# Reviewing nanobody mutations against a RidA family protein

The target was a RidA family protein from the Terrabacteria group.

Target sequence: MRREVNAKEASIGSGPYSQAIKAANMLFVSGQGPLDERGAIVAGDIEAEARLTMDNIKAIVEAGGFAMDDVVKVGVYLADLADFDRFNAVYTTYFKGPYPARTCVEAGLDGIKVEIDAIACRDN

Starting nanobody, numbered sequentially along the chain: QVQLVESGGGLVQAGGSLTLSCVASGRTDKIYAMGWFRQAPGKEREFVAAIYLVGGRTNYADSVKGRFTISRDDAKNTVYLQMNSLKPEETAVYYCAASLDWRGARRPRRYAYWGQGTQVTVSS

Folding the sequences together gives this model.
């Protein structure tokens, strides 16, 4: 029933989790960071890290057969909430509307400024 | 599935130097980062240094910056910790650890595999 989804354009994590899981009409995307296609962390300012992280989310969503407009829930984890407005300026460019449901919190990230997870869903 | 073997511990006078080695074997192609932790009697295991095998970035505890250097030899699947200007409070069992995950190089719980440890004793 459930199937693993892997986007070649996004880094595949090596821990005990899938890049994403497709089950029925839903796609569950693991937390993504600002990793390049080799899986190396590309440190930068919040805008650069947000763009790369959102690009990774988009690549995985599309590899699962969904569009970004099918994303219904997003979790955002920021190393520093002072980056909130600058993050949002990048984030909003990835959706046409309405925006997904979202939680955005400060979290103890190590070596990155942002991590993002997502759920996509398509009506039956 | 990953085995780690430390070596290079021993007795050294304050101000002296030691090089620790950690040889990884088994499914080493899945290792994202390797790190060194230490545990003095009666204390919690604490972070010393880590190296991301993807991308090559290093990370050091504040207490060792400028004195310790972590490095790797990919041909030998070996990570080294060069410890200079050693202090008596650095007496501990030093553990090598390996993580399969890009997250959290400083946290012991993010490391799936651990060596048995090597004793470092720094005399006054």
């Amino acid at each position: 029933m459930r199937r693993e989804v892997n986007a070649k354009e996004a880094s595949i994590g090596s821990g005990p989790y899938s890049q994403a899981i497709k089950a029925a009409n839903m796609l569950f995307v693991s937390g993504q960071g600002p990793l390049d296609e080799r899986g190396a962390i590309v440190a930068g300012d919040i805008e650069a890290e947000a763009r790369l992280t959102m690009d990774n989310i988009k690549a995985i969503v599309e590899a699962g057969g969904f569009a970004m407009d099918d994303v219904v829930k997003v979790g955002v984890y920021l190393a520093d909430l002072a980056d909130f407005d600058r993050f949002n300026a990048v984030y909003t460019t990835y959706f046409k509307g309405p925006y997904p449901a979202r939680t955005c919190v400060e979290a103890g990230l190590d070596g990155i400024k942002v991590e993002i997870d997502a759920i996509a869903c398509r009506d039956n | 599935q990953v085995q780690l073997v430390e070596s290079g511990g021993g007795l050294v006078q304050a101000g002296g130097s030691l090089t620790l080695s950690c040889v990884a074997s088994g499914r080493t192609d899945k290792i994202y980062a390797m790190g060194w932790f230490r545990q003095a009697p009666g204390k919690e295991r604490e972070f010393v240094a880590a190296i991301y095998l993807v991308g090559g970035r290093t990370n050091y505890a504040d207490s060792v910056k400028g004195r310790f250097t972590i490095s790797r030899d990919d041909a030998k699947n070996t990570v080294y910790l060069q410890m200079n200007s050693l202090k008596p409070e650095e007496t501990a069992v030093y553990y090598c650890a390996a993580s399969l995950d890009w997250r959290g190089a400083r946290r012991p719980r993010r490391y799936a595999y651990w060596g048995q440890g090597t004793q470092v004793t720094v005399s006054s």

Nothing here was measured experimentally; all structures and binding effects are computational predictions.

## Y52->H, V54->I and R110->M

The binder received Y52->H, V54->I and R110->M, and the predicted outcome for binding was an improvement over the start. In CDR2, V54 had rested against target G39 and A40; the longer isoleucine also reached R38, plausibly covering that loop more fully. H52 only grazed target I41, which the tyrosine had leaned on, and CDR3 position 110 made no lasting contact with either side chain. Binder R57 gained a hydrogen bond to the target's G111 backbone. All three mutations were carried forward.

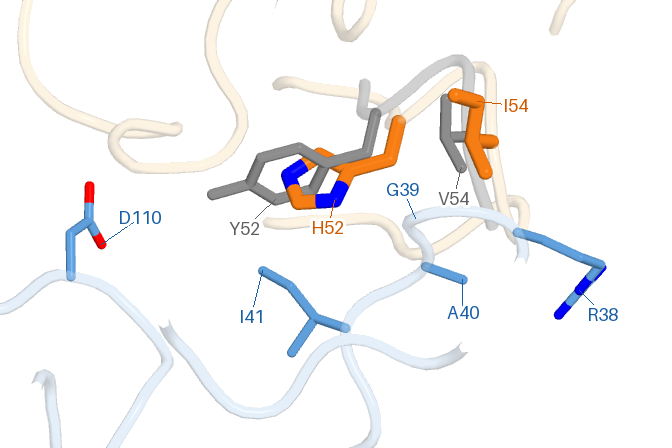
V54->I and Y52->H beside target R38, G39, A40 and I41, with old side chains gray, new ones orange and target residues blue. The close-ups each come from a single predicted structure, whose polar contacts are dashed; only those that persist from model to model count as bonds in the text.

## Y32->R, I54->T and R57->N

Under Y32->R, I54->T and R57->N, predicted binding was far worse than for the best design so far. In CDR1, Y32 had lain against target G39 and hydrogen-bonded to its backbone; the arginine bonded to target S14 instead. The shorter N57 lost the bond to target G111, while T54 kept isoleucine's neighbors. Losing backbone anchors on separate target loops was a likely cost.

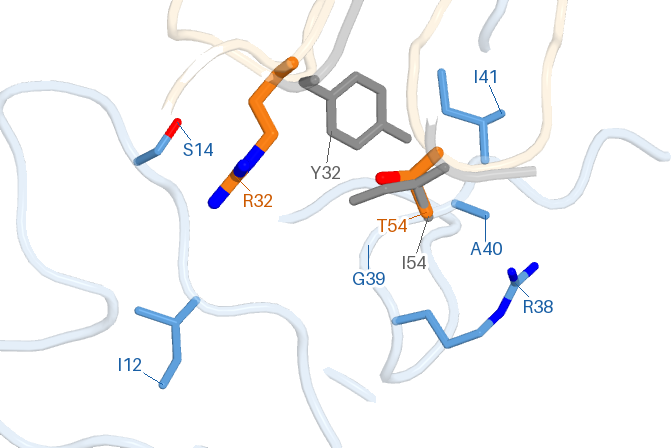
I54->T and Y32->R with target S14, R38, G39, A40 and I41.

## Y32->I, G104->R and R107->Y

All told, the Y32->I, G104->R and R107->Y variant was predicted to bind far more weakly, and it could not be placed reliably on the target. It gave up side chains that had hydrogen-bonded to the target backbone, Y32 at G39 and R107 at G108, and added bulk at a CDR3 glycine near target D110. Any of these could have contributed.

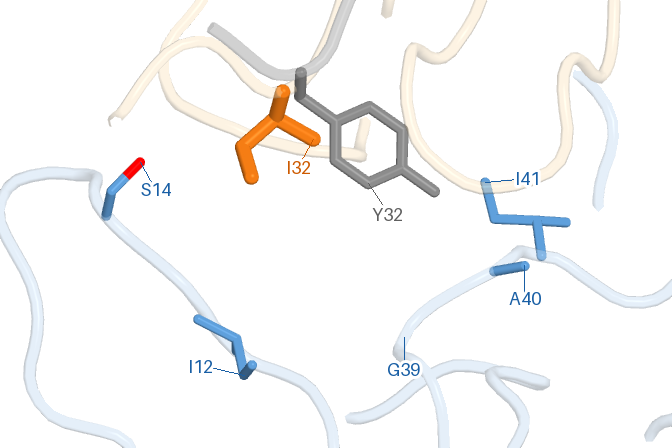
Y32->I near target S14, G39, A40 and I41.

## I54->T, G55->V and R107->H

The next mutations were I54->T, G55->V and R107->H, and the result was a large predicted decline, with no dependable binding geometry. Binder G55 had sat at the edge of target A40, where a branched valine might crowd the interface or strain CDR2. Histidine may also have been too short to replace R107 at target G108.

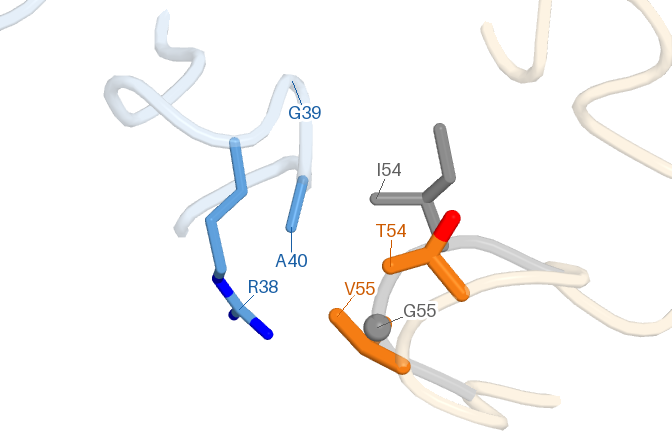
I54->T and G55->V laid onto the earlier design's pose, beside target R38, G39 and A40.

## Y32->A and A105->N

With Y32->A and A105->N, modelled binding was worse. A32 lost the tyrosine's hold on target G39 and only brushed S14, whereas N105 kept the main-chain hydrogen bond that alanine had made to target D110. Binder K30 gained a main-chain bond to target S14, but binder W102 lost contact with target E115. The missing tyrosine seemed the likelier cause.

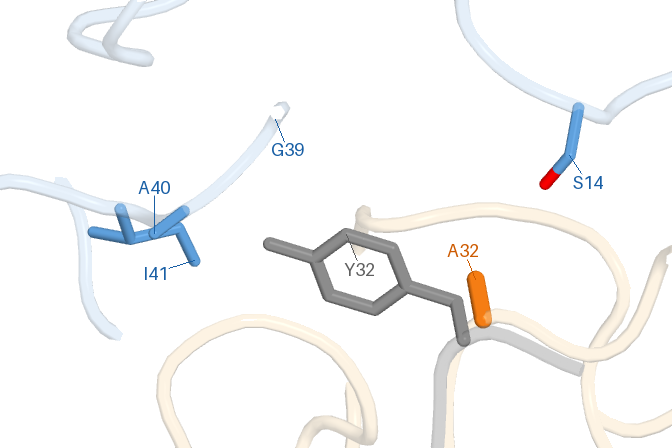
Y32->A with target S14, G39, A40 and I41.

## G55->P, L100->G and R106->I

The G55->P, L100->G and R106->I variant was expected to bind far more weakly, and its position on the target was uncertain. Binder G55 and L100 had only skimmed target A40 and S14, while R106 had lain against target D110 and bonded to it through the main chain. Proline restricts a backbone and glycine loosens it, so altered loop shapes were one possible explanation.

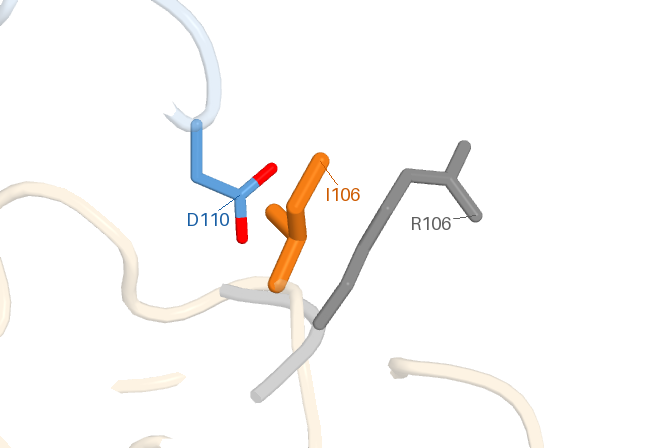
R106->I beside target D110.

## A33->T and R106->T

Introducing A33->T and R106->T gave a predicted improvement in binding. T106 retained the main-chain bond and close contact with target D110 and added a side-chain hydrogen bond. A short hydroxyl donor may have met that carboxylate more readily than a long, flexible arginine. Binder position 33, in CDR1, stayed out of steady contact, and H52 settled against target I41. Both mutations were kept, though their effects were not separated.

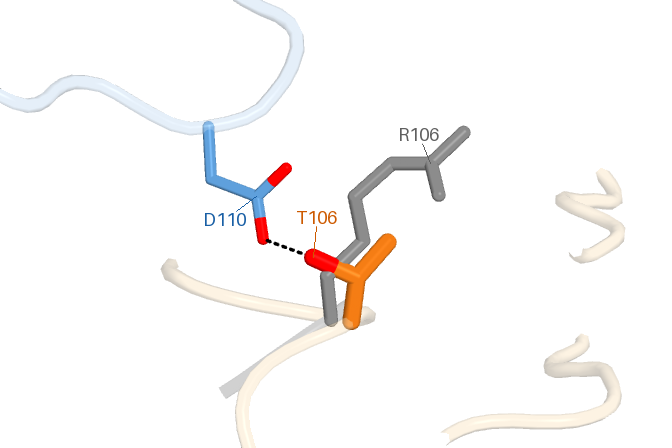
R106->T beside target D110.

## G104->A, A105->N and P108->E

Under G104->A, A105->N and P108->E, all in CDR3, predicted binding was better. A105 had bonded to target D110 only through its main chain; the asparagine's amide now engaged both the backbone and side chain of D110. Neither A104 nor E108 held a steady target contact, though they may have reshaped the loop.

Elsewhere, binder R107 formed a salt bridge with target D110, Y32 gained a bond to the target's I41 backbone, and R57 replaced H52 against I41. The richer polar network offered a plausible explanation, and this became the best design so far.

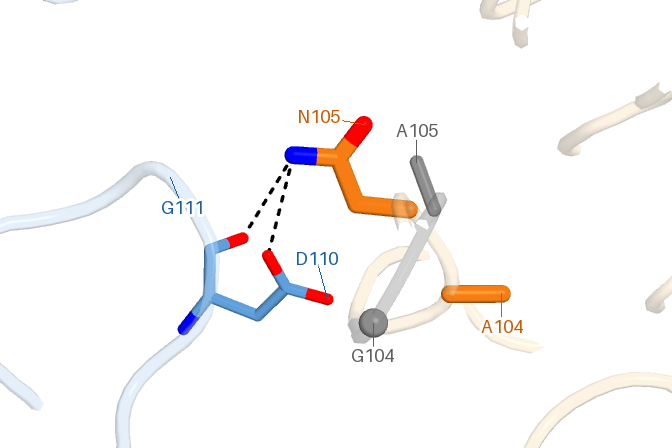
A105->N and G104->A near target D110 and G111.

## Y32->H and N105->H

Overall, the Y32->H and N105->H variant was predicted to bind far more weakly. H32 lost the bonds to the backbone of target G39 and I41, making only glancing contact with I12 and S14. H105 touched target D110 without hydrogen bonding, and binder R107 lost its salt bridge. Although polar, histidine apparently lacked the reach or geometry for either role.

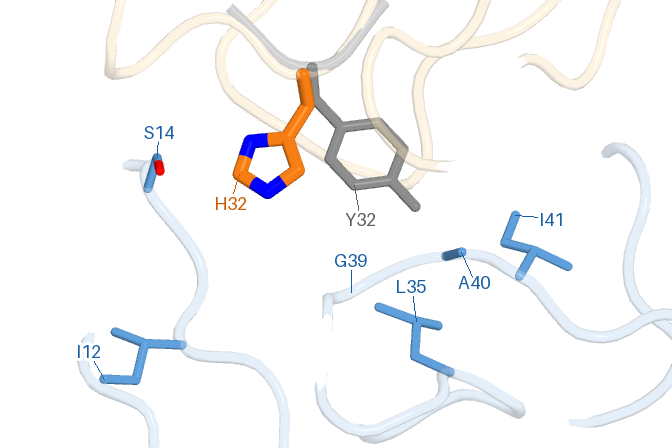
Y32->H with target I12, S14, G39 and I41.

## R57->P, N105->L and R107->F

Three hydrophobic residues were introduced by R57->P, N105->L and R107->F, and computed binding declined sharply. P57 let go of target I41 and G111. L105 and F107 still lay against target D110 and bonded to it through their main chains, but the amide bonds, the salt bridge and the bond to target G108 were gone. Nonpolar side chains were probably poor company for the carboxylate.

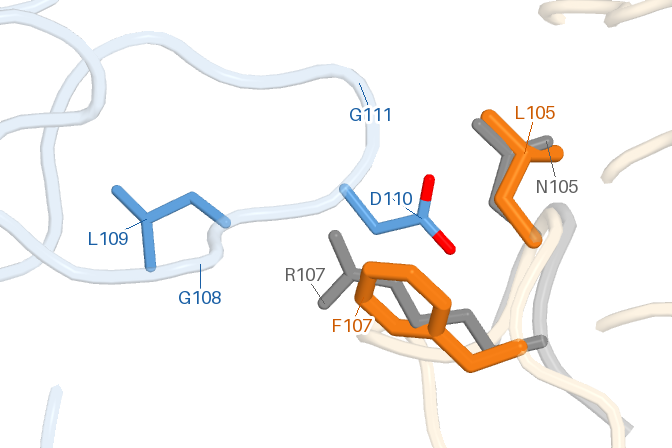
R107->F and N105->L along target G108, L109, D110 and G111.

## I54->L and R103->H

With I54->L and R103->H, predicted binding was worse. Leucine kept target G39 and A40 but missed R38. In CDR3, R103 had formed a salt bridge with target E115 while hydrogen-bonding to Y17 and the G31 backbone; histidine engaged only E115, without the salt bridge. Binder W102 picked up a bond to target Y17, which apparently did not make up the difference.

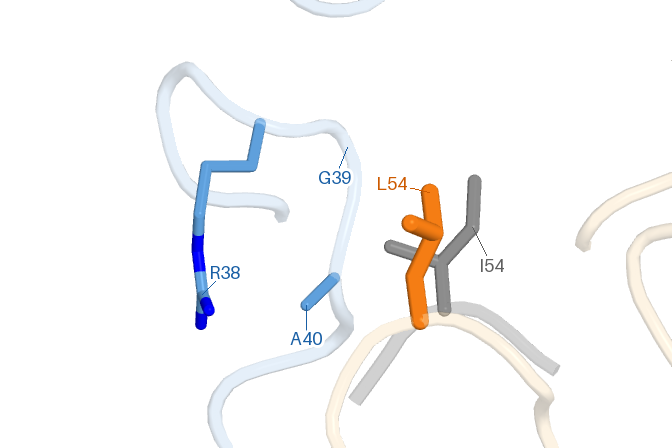
I54->L beside target R38, G39 and A40.

## H52->Y, N105->T and T106->R

The H52->Y, N105->T and T106->R variant was modelled as binding far more weakly. Y52 regained contact with target I41, but T105 made no hydrogen bond to target D110, and R106 bonded to it only through the main chain. Binder R107 lost its salt bridge and Y32 its bond to target I41. A new bond from binder N59 to D110 seemed insufficient to replace the CDR3 network.

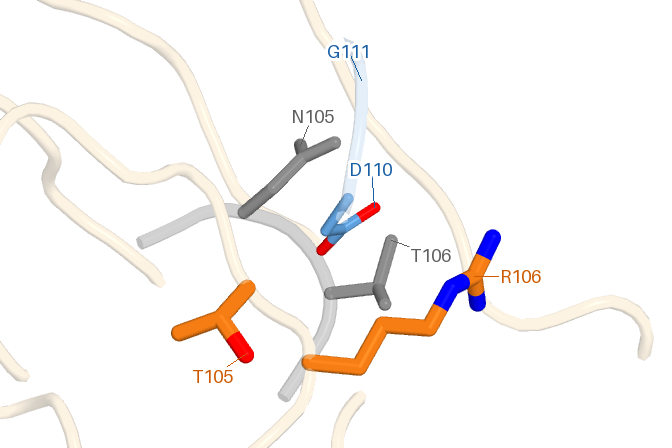
N105->T and T106->R near target D110 and G111.

## G55->L and D101->L

Leucine was placed at two positions, G55->L and D101->L. The predicted outcome was a steep decline, and no trustworthy complex emerged. Binder G55 and D101 had made only slight contact with target A40 and Y17, respectively, so lost contacts explained little. As with valine and proline, replacing G55 may have disturbed the CDR2 turn, though it was never changed alone.

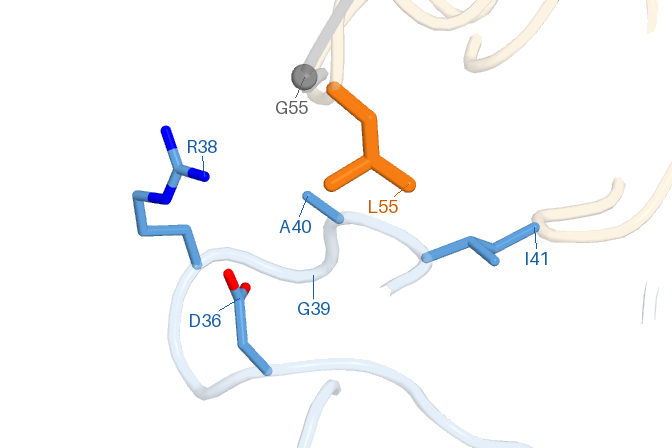
G55->L laid onto the earlier design's pose, near target R38, G39, A40 and I41.

## Y32->Q, D101->N and R103->K

Under Y32->Q, D101->N and R103->K, expected binding was far worse. Q32 left target G39 and I41 for S14, and N101 had no stable contact. K103 preserved the salt bridge to target E115 but not the bonds to Y17 and G31, suggesting that charge supplied only part of what arginine's broad guanidinium group offered. Binder R57 also lost its bond to target G111, and W102 its contact with target Q32.

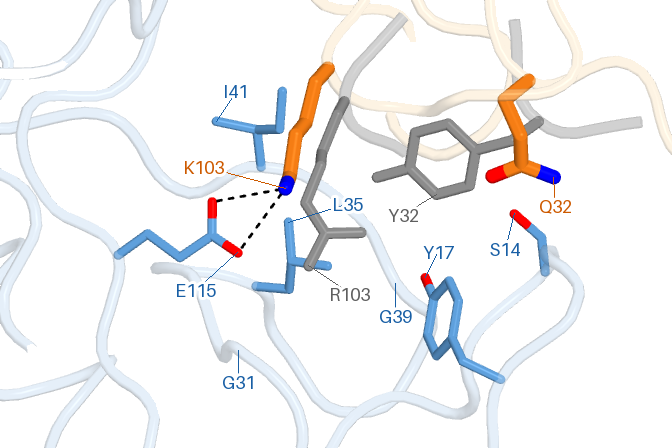
Y32->Q and R103->K with target S14, Y17, G31, G39, I41 and E115.

## I54->T, R57->G and R107->Y

Taken together, I54->T, R57->G and R107->Y gave a design predicted to bind more weakly. T54 missed target R38, and G57 had no side chain to span target I41 and G111. Y107 stayed against target D110 with a main-chain bond, but lost the salt bridge and the bond to G108. Binder N105 also lost its bond to the D110 side chain, so the cost was probably spread across both loops.

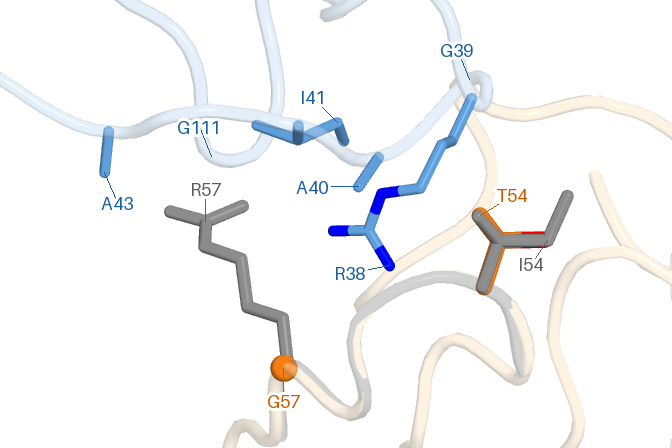
I54->T and R57->G with target R38, G39, A40, I41 and G111.

## L100->Y, W102->Y and N105->Y

CDR3 received L100->Y, W102->Y and N105->Y, and the outcome was a large predicted decline. W102 had nestled among target Q32, G33, L35, I112 and E115; the smaller tyrosine touched only L35 and I41, probably leaving that site underfilled. Y105 contacted target D110 and G111 without hydrogen bonds, and binder R107 lost its salt bridge. Y100 traded leucine's contact with target S14 for a main-chain bond to it.

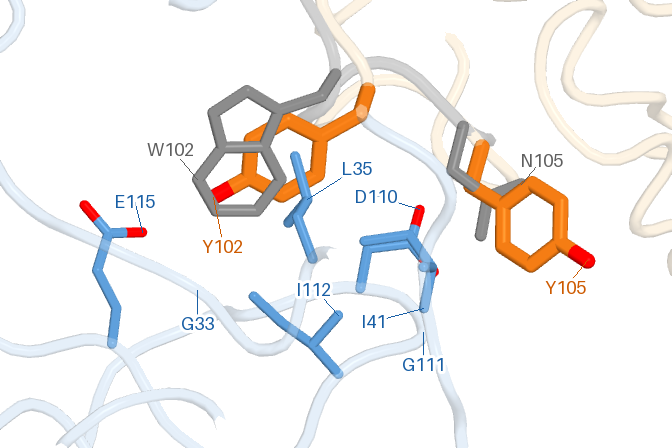
W102->Y and N105->Y among target G33, L35, I41, D110, I112 and E115.

## Y32->F, R57->F and L100->H

With Y32->F, R57->F and L100->H, modelled binding was worse. F32 kept the ring but moved from target G39 and I41 to S14, suggesting that tyrosine's hydroxyl had helped hold it in place. F57 only skimmed target I41, A43 and G111, with no hydrogen bond. H100 kept contact with target S14 and added a main-chain bond, while binder R107 lost its salt bridge to target D110.

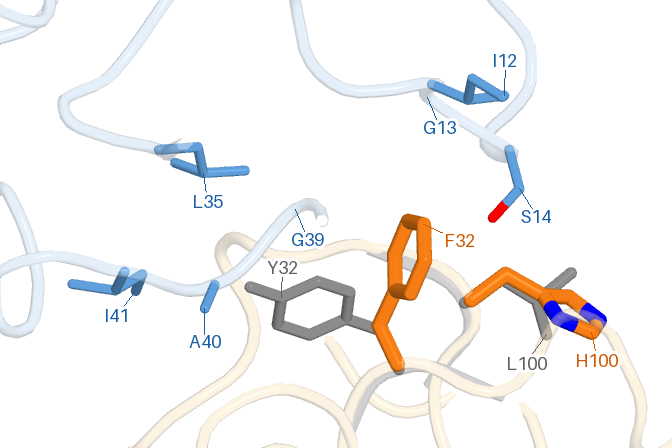
Y32->F and L100->H near target S14, G39, A40 and I41.

## I54->P and R103->G

In sum, the I54->P and R103->G variant was predicted to bind more weakly. Proline kept target G39 and A40 but lost R38, as leucine had. G103 gave up every arginine interaction with target Y17, G31 and E115, merely brushing D110. Leaving that polar site without its partner was a likely cost.

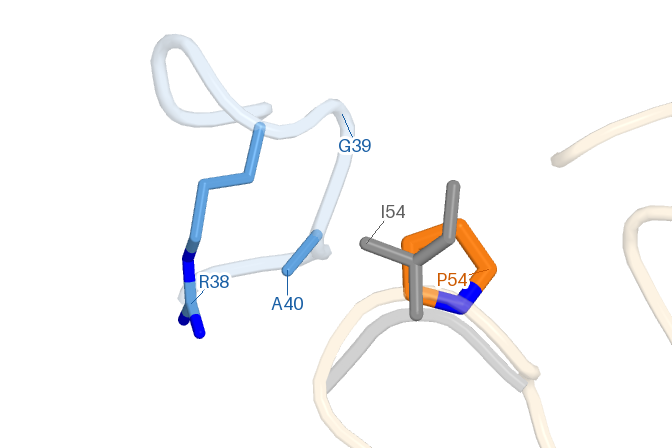
I54->P beside target R38, G39 and A40.

## What this target wants from a binder

The best design overall carried A33->T, Y52->H, V54->I, G104->A, A105->N, R106->T, P108->E and R110->M. It was predicted to bind far better than the starting nanobody, with a confidently modelled interface.

Final sequence: QVQLVESGGGLVQAGGSLTLSCVASGRTDKIYTMGWFRQAPGKEREFVAAIHLIGGRTNYADSVKGRFTISRDDAKNTVYLQMNSLKPEETAVYYCAASLDWRANTRERMYAYWGQGTQVTVSS

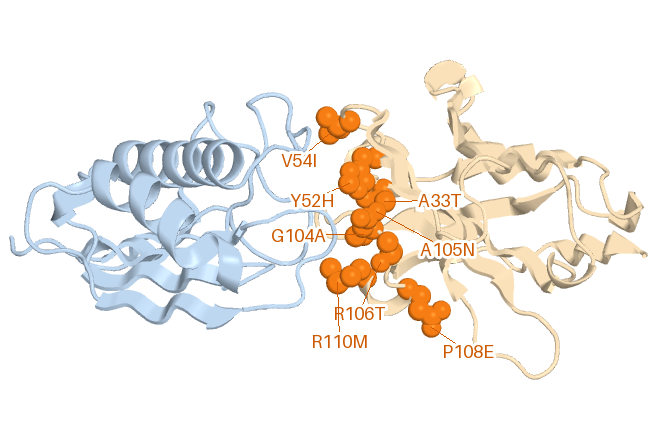
The whole final complex, with the target pale blue, the binder pale orange and side chains that differ from the start as orange spheres.

Because mutations always came in groups, the preferences at individual positions are inferences. In CDR3, the predictions favored a large aromatic at 102, tryptophan, to fill the site around target G33, L35 and I112, and arginine at 103 to join target Y17, G31 and E115. Around target D110 they favored hydrogen-bond donors of suitable length and a positive charge: asparagine at 105, threonine at 106 and arginine at 107.

On the target's R38 to I41 loop, they favored tyrosine at binder position 32 for its backbone hydrogen bonds and isoleucine at 54 for coverage. Arginine at binder position 57 linked that loop to target G111.

The predictions argued against replacing binder Y32 or G55, shortening the arginines at 57 and 103, shrinking W102, or putting nonpolar or aromatic side chains at 105 and 107. Above all, they favored keeping the polar bonds to the target's loop backbones and to D110 and E115.